A binder at this site on the helix-turn-helix type 11 domain-containing protein had to cover a few hydrophobic side chains while satisfying the acids and arginines scattered among them, across both helices and loops. The binder here was an antibody Fv. Nothing was measured: the complexes were predicted, and a computational model judged each change from them.

Target sequence: MVDPGRETQYTESDVIEVFRDRTDYAEPLTASEVAEQLGCSRRTALNRLHDLQDETDVTSKKVGGRSRVWWIPVRMDG

Starting Fv: VH: QVQLVQSGAEVKKPGASVKVSCKAFGYTFTKNYIHWVRQAPGQGLEWVGWIRPGKGETNYAQKFQGRVTMTRDTSISTAYMELSRLRSDDTAVYYCARSVVVVQIFMIWGQGTMVTVSS VL: DIQMTQSPSSVSASVGDRVTIACRASESIGKHLNWYQQRPGKAPQLLIYAISRLDSGVPSRFSGSGSGTDFTLTINSLQPEDFATYYCQQGDRSPYTFGGGTKLEIK

Predicted starting complex, target first:
């Protein structure tokens, strides 16, 4: 069981691999779903997801009250 | 529209260098990879490498390591590929292509640049 | 390096035929298998990604299947615009290699 507080072990590449492992690369994930797959805290996953959004084409959308989903837009026209 | 526009054809002698440009339109240049892929006449596609324009990070196929340099100028949304010590078997059409950073799917291709190396 | 082997290298077919093109990877590449179509004198165009996902605007007569190391592109009811060269490509790890191509010619 990975300790939720072990932020320094989780890189941009680790988060990228979560999306690459999906059947559909564009399948939206919550920060909690990413965290579960990595074995880290939600806060750690969220921080990495925001970094990815700033530096890559990883995209997010607010859905419902406080929920946000993240995905890779495979088709990137316009 | 999203597109990649490449520089014109080049004719070079063996031993020279060539620098091909690839100008991006219609998207955020710094958030994608630009790949370079070449195709010798009548032959298949060969991956040369990529550049990540935001940070300038590069990755080259081992075959080209030491002869290829990929750079970019983010102020004009342009990627470059320079190939040195040219030889006749470097004759090919050189394409740039854009991929999503996290998957290597070549969604958008430039029109290609013919580079001819002849003595 | 992952070698991508396509077969056949060429095929002659008639409009309306069904054509199947095989692609084999020398190592498992998971689902990171893409197909491109290249018409004479043109740049390649994405056709299928992640084995079976059609790119936007690609007609439903195209389909992809396979897993791990063995992959297939199928074209049902060939149309005149389908006569081109087809390439598979792995996106799993550098260098991102292509198959040797399959030239589809009109019979």

Antibody residues carry HC or LC, for heavy or light chain, and are numbered sequentially along each chain. Residues without a prefix belong to the target. Each trial was made on, and compared with, the best design so far, called the template.

The first trial, glycine in place of HC Val100 in CDR-H3, was predicted to improve binding. The valine had packed against Asp57, Ile72, Val74 and Met76, whereas glycine only grazed Asp57 and Met76. HC Asn32 also lost its hydrogen bond to Asp57, and LC His32 its hold on Tyr25. Those losses do not explain a gain, though a branched, nonpolar group may have sat poorly beside the Asp57 carboxylate. The glycine variant became the template.

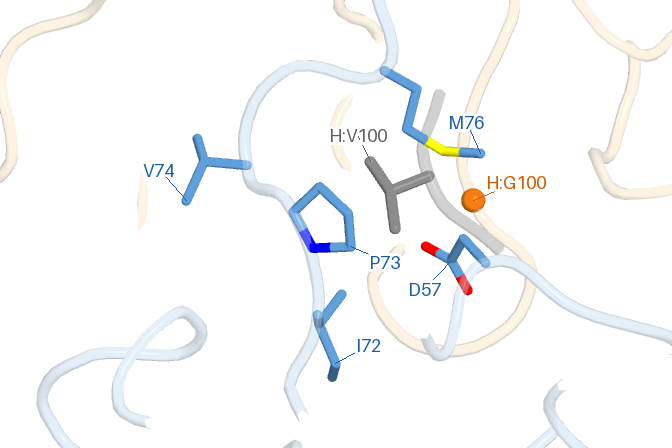
Glycine (orange) in place of HC Val100 (gray), with target residues Asp57, Ile72, Val74 and Met76 in blue. Each close-up shows one of several predicted models, with close polar atoms joined by dashes; the text counts only contacts that most of the models share.

Serine in place of that new HC Gly100 brought a further predicted gain. Where glycine had hardly reached the target, serine hydrogen-bonded to Asp57. The bonds from HC Asn32 to Asp57 and from LC His32 to Tyr25 returned, and HC Gln104 gained one to Arg20, although LC Lys31 stopped packing against Asp21. The position seemed to suit a small residue, preferably one with a donor for the carboxylate. Serine was carried forward.

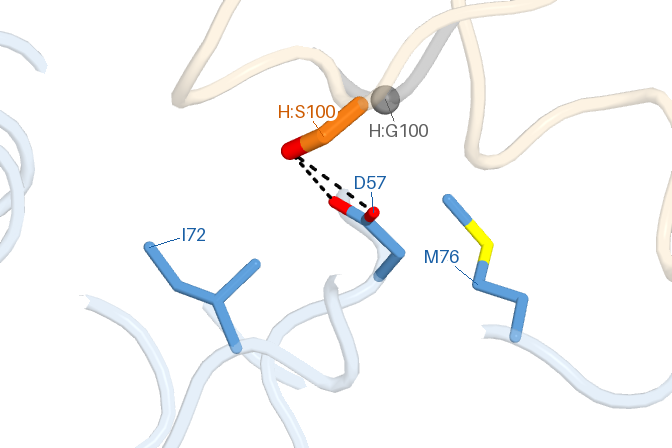
Serine in place of HC Gly100, with Asp57, Ile72 and Met76.

With alanine in place of HC Gln104, predicted binding was weaker. This CDR-H3 glutamine had hydrogen-bonded to Arg20, and alanine made no lasting contact. A methyl group has neither the reach nor the polarity of an amide, so the missing bond was the likely cost. Glutamine stayed.

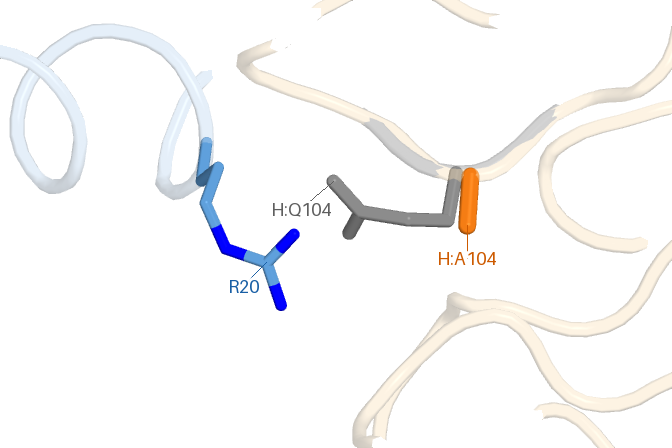
Alanine in place of HC Gln104, with Arg20.

Proline in place of the neighbouring HC Ile105 left predicted binding about the same. It kept the isoleucine's contact with Tyr25 and added Val74, while the loop traded partners. HC Val101 picked up Ile16 and Ile72, HC Val102 exchanged Ile16 for Tyr25, HC Val103 left Tyr25, and HC Ser100 lost its bond to Asp57. The gains and losses around the constrained backbone apparently cancelled, and the template was kept.

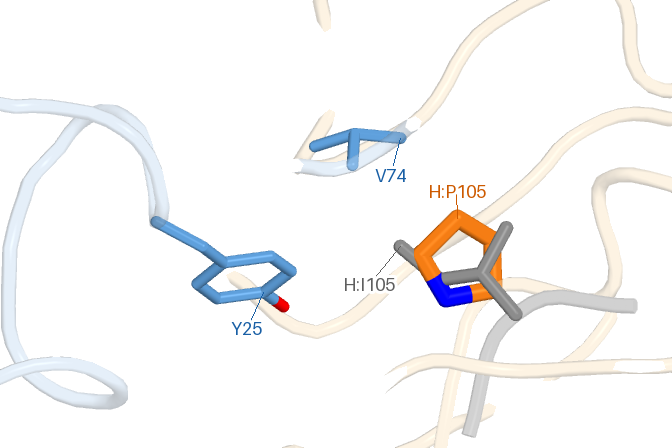
Proline in place of HC Ile105, with Tyr25 and Val74.

In CDR-L1, phenylalanine in place of LC His32 matched the template in silico. Both rings lay against Arg20 and Tyr25, but only histidine hydrogen-bonded to the tyrosine. That suggested a flat ring mattered more here than the polar bond. Histidine was retained.

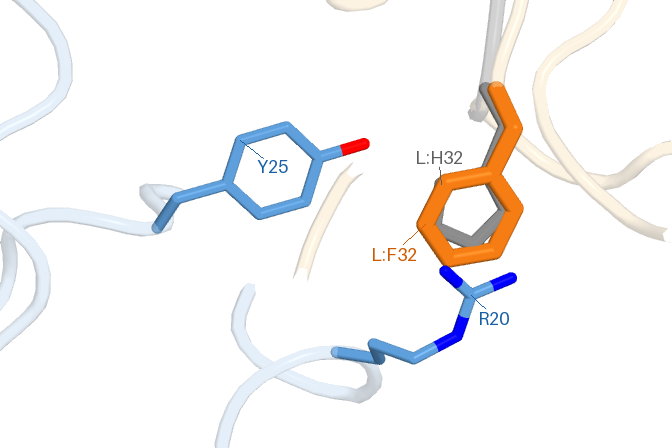
Phenylalanine in place of LC His32, with Arg20 and Tyr25.

Histidine in place of LC Lys31 made the Fv more likely to bind, by the model. The lysine had hydrogen-bonded to the backbone of Arg20 and Arg22 and rested against Arg22 and Tyr25. Histidine preserved all of that, extended the packing to Asp21 and Thr23, and hydrogen-bonded to Tyr25. Packing was lost between HC Met107 and Arg75 and between LC His32 and Tyr25. A compact polar ring probably fitted this junction of helix and loop better than a flexible chain, and it joined the template.

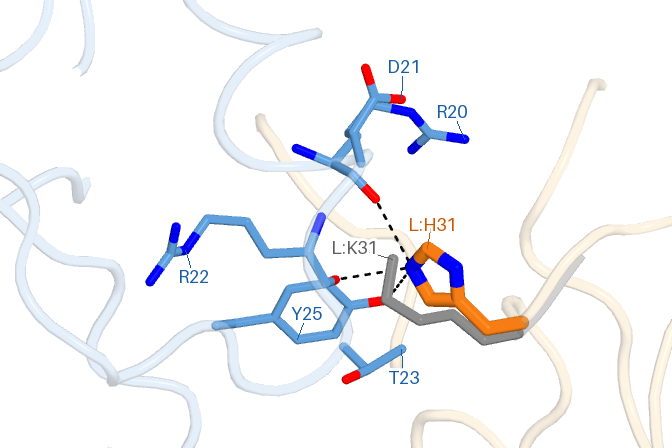
Histidine in place of LC Lys31, with Arg20, Asp21, Arg22, Thr23 and Tyr25.

Glutamine in place of LC Asp55, in CDR-L2, made no clear difference to predicted binding. The aspartate's salt bridge with Arg75 gave way to a hydrogen bond with the Val74 backbone. One polar contact seemed about as useful as the other, so the aspartate remained.

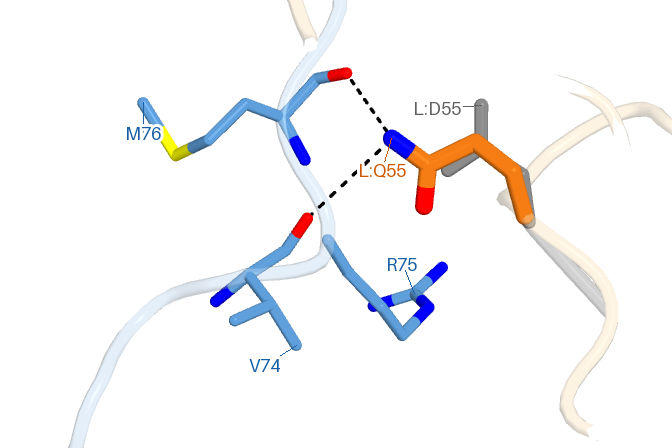
Glutamine in place of LC Asp55, with Val74, Arg75 and Met76.

Back in CDR-H3, isoleucine in place of HC Val103 was neutral in the model. Either side chain leaned on Tyr25, and the extra carbon found no new partner, although HC Met107 regained its contact with Arg75. The change was not taken up.

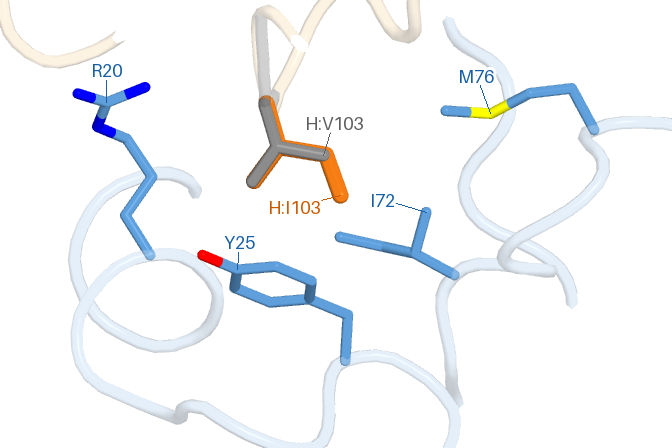
Isoleucine in place of HC Val103, with Arg20, Tyr25, Ile72 and Met76.

Arginine in place of LC Gly30 outperformed the template in silico. Glycine at this CDR-L1 position had made no persistent contact, whereas arginine formed salt bridges with Glu17 and Asp21, a helical turn apart. LC His32 recovered its packing against Tyr25 as LC His31 lost its hydrogen bond to it. The new positive charge also lay near Arg20, but pairing with the acids presumably outweighed any repulsion. The arginine was carried forward.

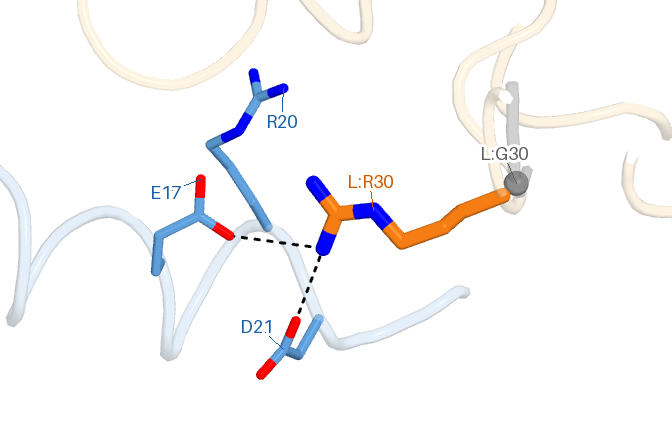
Arginine in place of LC Gly30, with Glu17, Arg20 and Asp21.

Leucine in place of LC Asp92, in CDR-L3, was predicted to impair binding. The backbone hydrogen bond from this position to Arg20 survived. Elsewhere, LC His31 regained its bond to Tyr25, LC Ser56 packed against Arg75, and LC His32 lost its packing on Tyr25. These contacts gave no obvious reason for the loss, though the aspartate's charge may have helped near Arg20 without a direct salt bridge. The template stood.

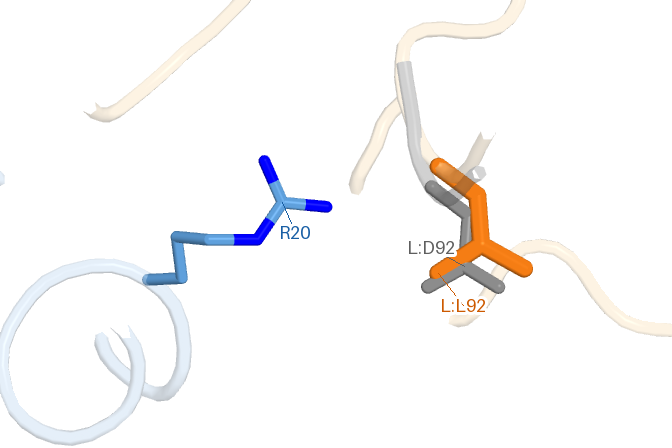
Leucine in place of LC Asp92, with Arg20.

Tyrosine in place of HC Gly26 gave neither a predicted gain nor a loss. Neither residue engaged the target steadily from this part of CDR-H1, so the ring appeared to have nothing to work against. Glycine was kept.

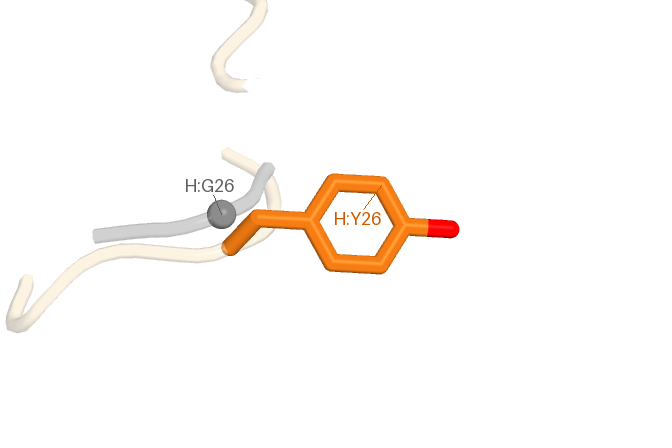
Tyrosine in place of HC Gly26, with no target residue near enough to be drawn.

With serine in place of HC Arg98, at the base of CDR-H3, predicted binding stayed roughly level. Serine contacted Met76 as arginine had. HC Tyr27 and HC Asn32 also closed on that methionine, and LC Asp55 packed against Arg75, but HC Asn32 gave up its hydrogen bond to Asp57. The added packing may simply have balanced the lost bond, and arginine stayed.

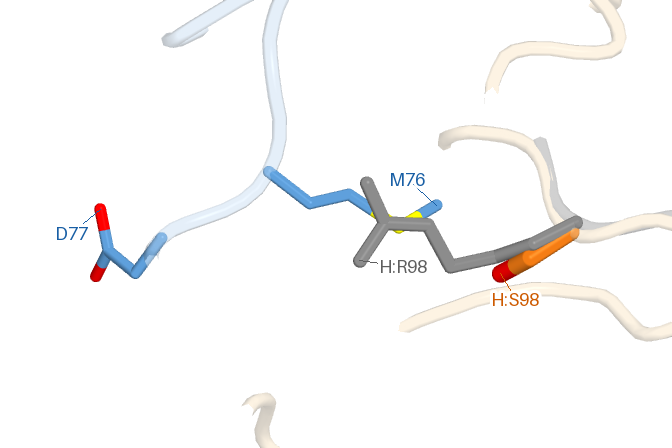
Serine in place of HC Arg98, with Met76 and Asp77.

Lysine in place of HC Thr30 left the Fv about as likely to bind, by the model. Both residues only brushed Glu55 from CDR-H1. The opposite charges formed no salt bridge, and the template kept its threonine.

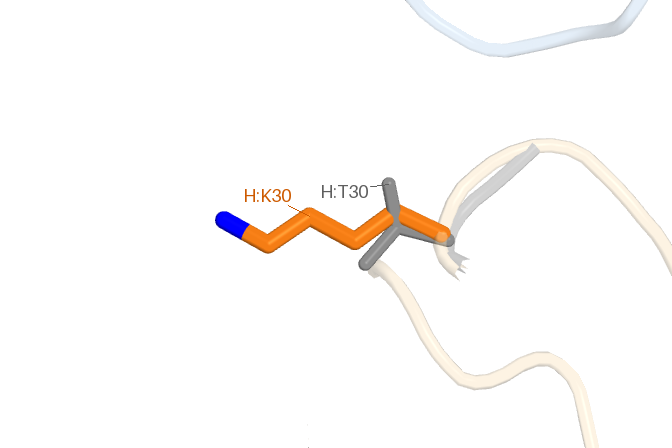
Lysine in place of HC Thr30, with no target residue near enough to be drawn.

Arginine in place of LC Asp92 underperformed the template in silico. The backbone bond to Arg20 again persisted, but now a positive side chain sat near that arginine, while LC Arg30 was no longer close to it. Repulsion could have contributed, yet neutral leucine had also fared worse. The simplest inference covering both was that the negative charge was useful, and the aspartate remained.

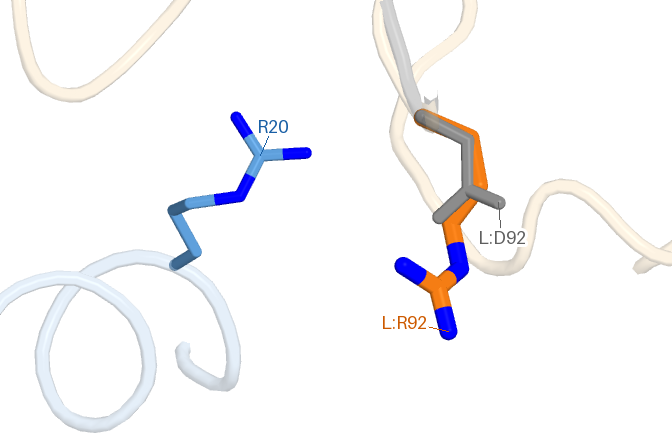
Arginine in place of LC Asp92, with Arg20.

Leucine in place of HC Val102 produced a predicted loss. From the middle of CDR-H3, valine had packed against Ile16 and Ile72, with its backbone bonded to Arg20. Leucine kept these contacts and also reached Phe19 and Val58, while HC Arg52 switched from a hydrogen bond with the Glu55 backbone to a salt bridge with its side chain. The broader contact did not account for the result; perhaps the longer side chain crowded this hydrophobic patch. Valine was retained.

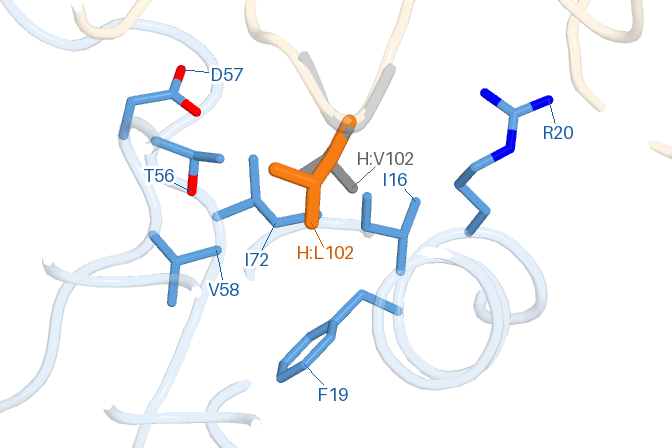
Leucine in place of HC Val102, with Ile16, Phe19, Arg20, Val58 and Ile72.

Leucine in place of LC Ser56 had little effect on predicted binding. Like serine, it made only glancing contact with Arg75 from CDR-L2, and probably buried too little surface to matter. It was not adopted.

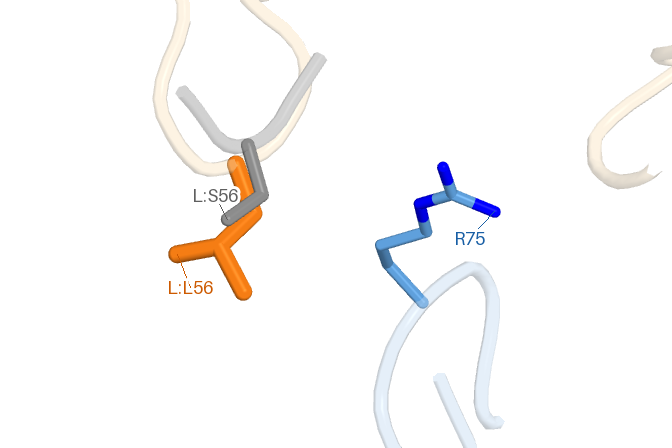
Leucine in place of LC Ser56, with Arg75.

In the same loop, methionine in place of LC Arg53 performed on a par with the template in silico. Arginine had lain against Asp24 and formed a salt bridge with it, whereas methionine held no stable contact. Such an ion pair may barely repay the cost of removing water from its charges. The template was unchanged.

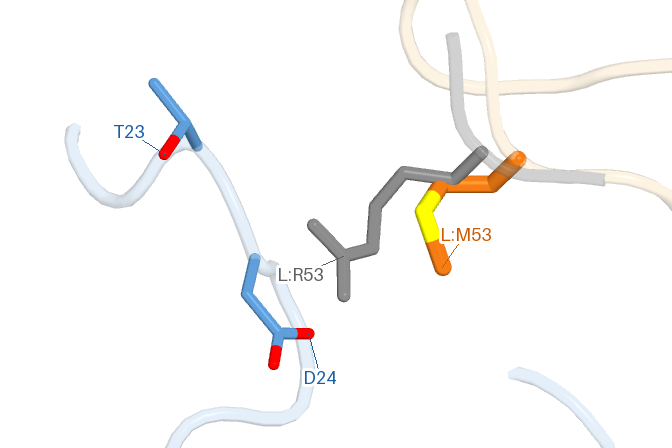
Methionine in place of LC Arg53, with Thr23 and Asp24.

Aspartate in place of LC Gly91, in CDR-L3, was predicted to leave binding much as it was. It kept the backbone hydrogen bond to Arg20 and added a salt bridge to the same residue. LC His31 gained a hydrogen bond to Tyr25, and LC His32 lost its packing there. With LC Asp92 already adjacent, another acid may have had little to add, and glycine stayed.

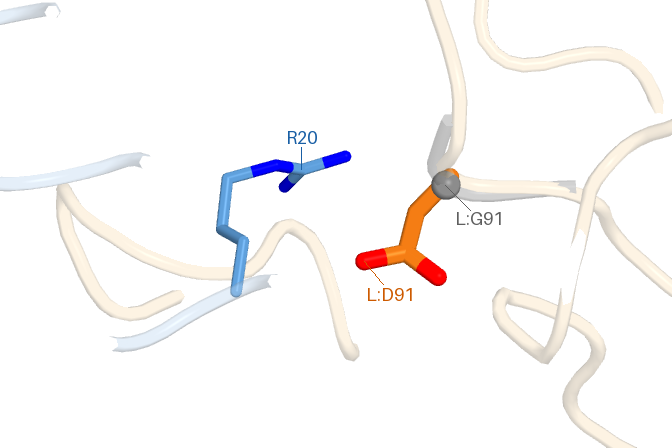
Aspartate in place of LC Gly91, with Arg20.

The best design overall carried serine in place of HC Val100, arginine in place of LC Gly30 and histidine in place of LC Lys31. Its predicted binding was far stronger than that of the starting Fv, and its interface was modelled with moderate confidence.

Final Fv: VH: QVQLVQSGAEVKKPGASVKVSCKAFGYTFTKNYIHWVRQAPGQGLEWVGWIRPGKGETNYAQKFQGRVTMTRDTSISTAYMELSRLRSDDTAVYYCARSSVVVQIFMIWGQGTMVTVSS VL: DIQMTQSPSSVSASVGDRVTIACRASESIRHHLNWYQQRPGKAPQLLIYAISRLDSGVPSRFSGSGSGTDFTLTINSLQPEDFATYYCQQGDRSPYTFGGGTKLEIK

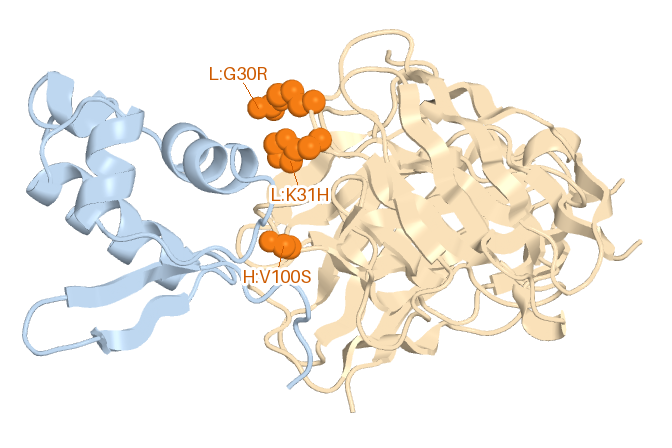
The whole final complex, with the target pale blue, the Fv pale orange and the side chains that differ from the start as orange spheres.

Taken together, the predictions favored an interface carried by CDR-H3 and CDR-L1. They preferred a small hydrogen-bonding residue at HC 100 facing Asp57, a polar ring at LC 31 against the stretch from Arg20 to Tyr25, and a long cation at LC 30 reaching Glu17 and Asp21. Around Arg20, they favored keeping the amide of HC Gln104 and the acid of LC Asp92, and against Ile16 and Ile72, the compact HC Val102. Tyr25 was surrounded by HC Val103, HC Ile105, LC His32, LC Tyr49 and LC Ala50, and the nonpolar replacements tried there were tolerated without benefit.

The things to avoid, by the model, were valine at HC 100, extra bulk at HC 102, truncation at HC 104 and loss of the negative charge at LC 92. Changes at positions that scarcely reached the target earned nothing, and the CDR-L2 salt bridges could each be given up. Predicted binding seemed to depend more on matching size and charge to each spot than on adding contacts.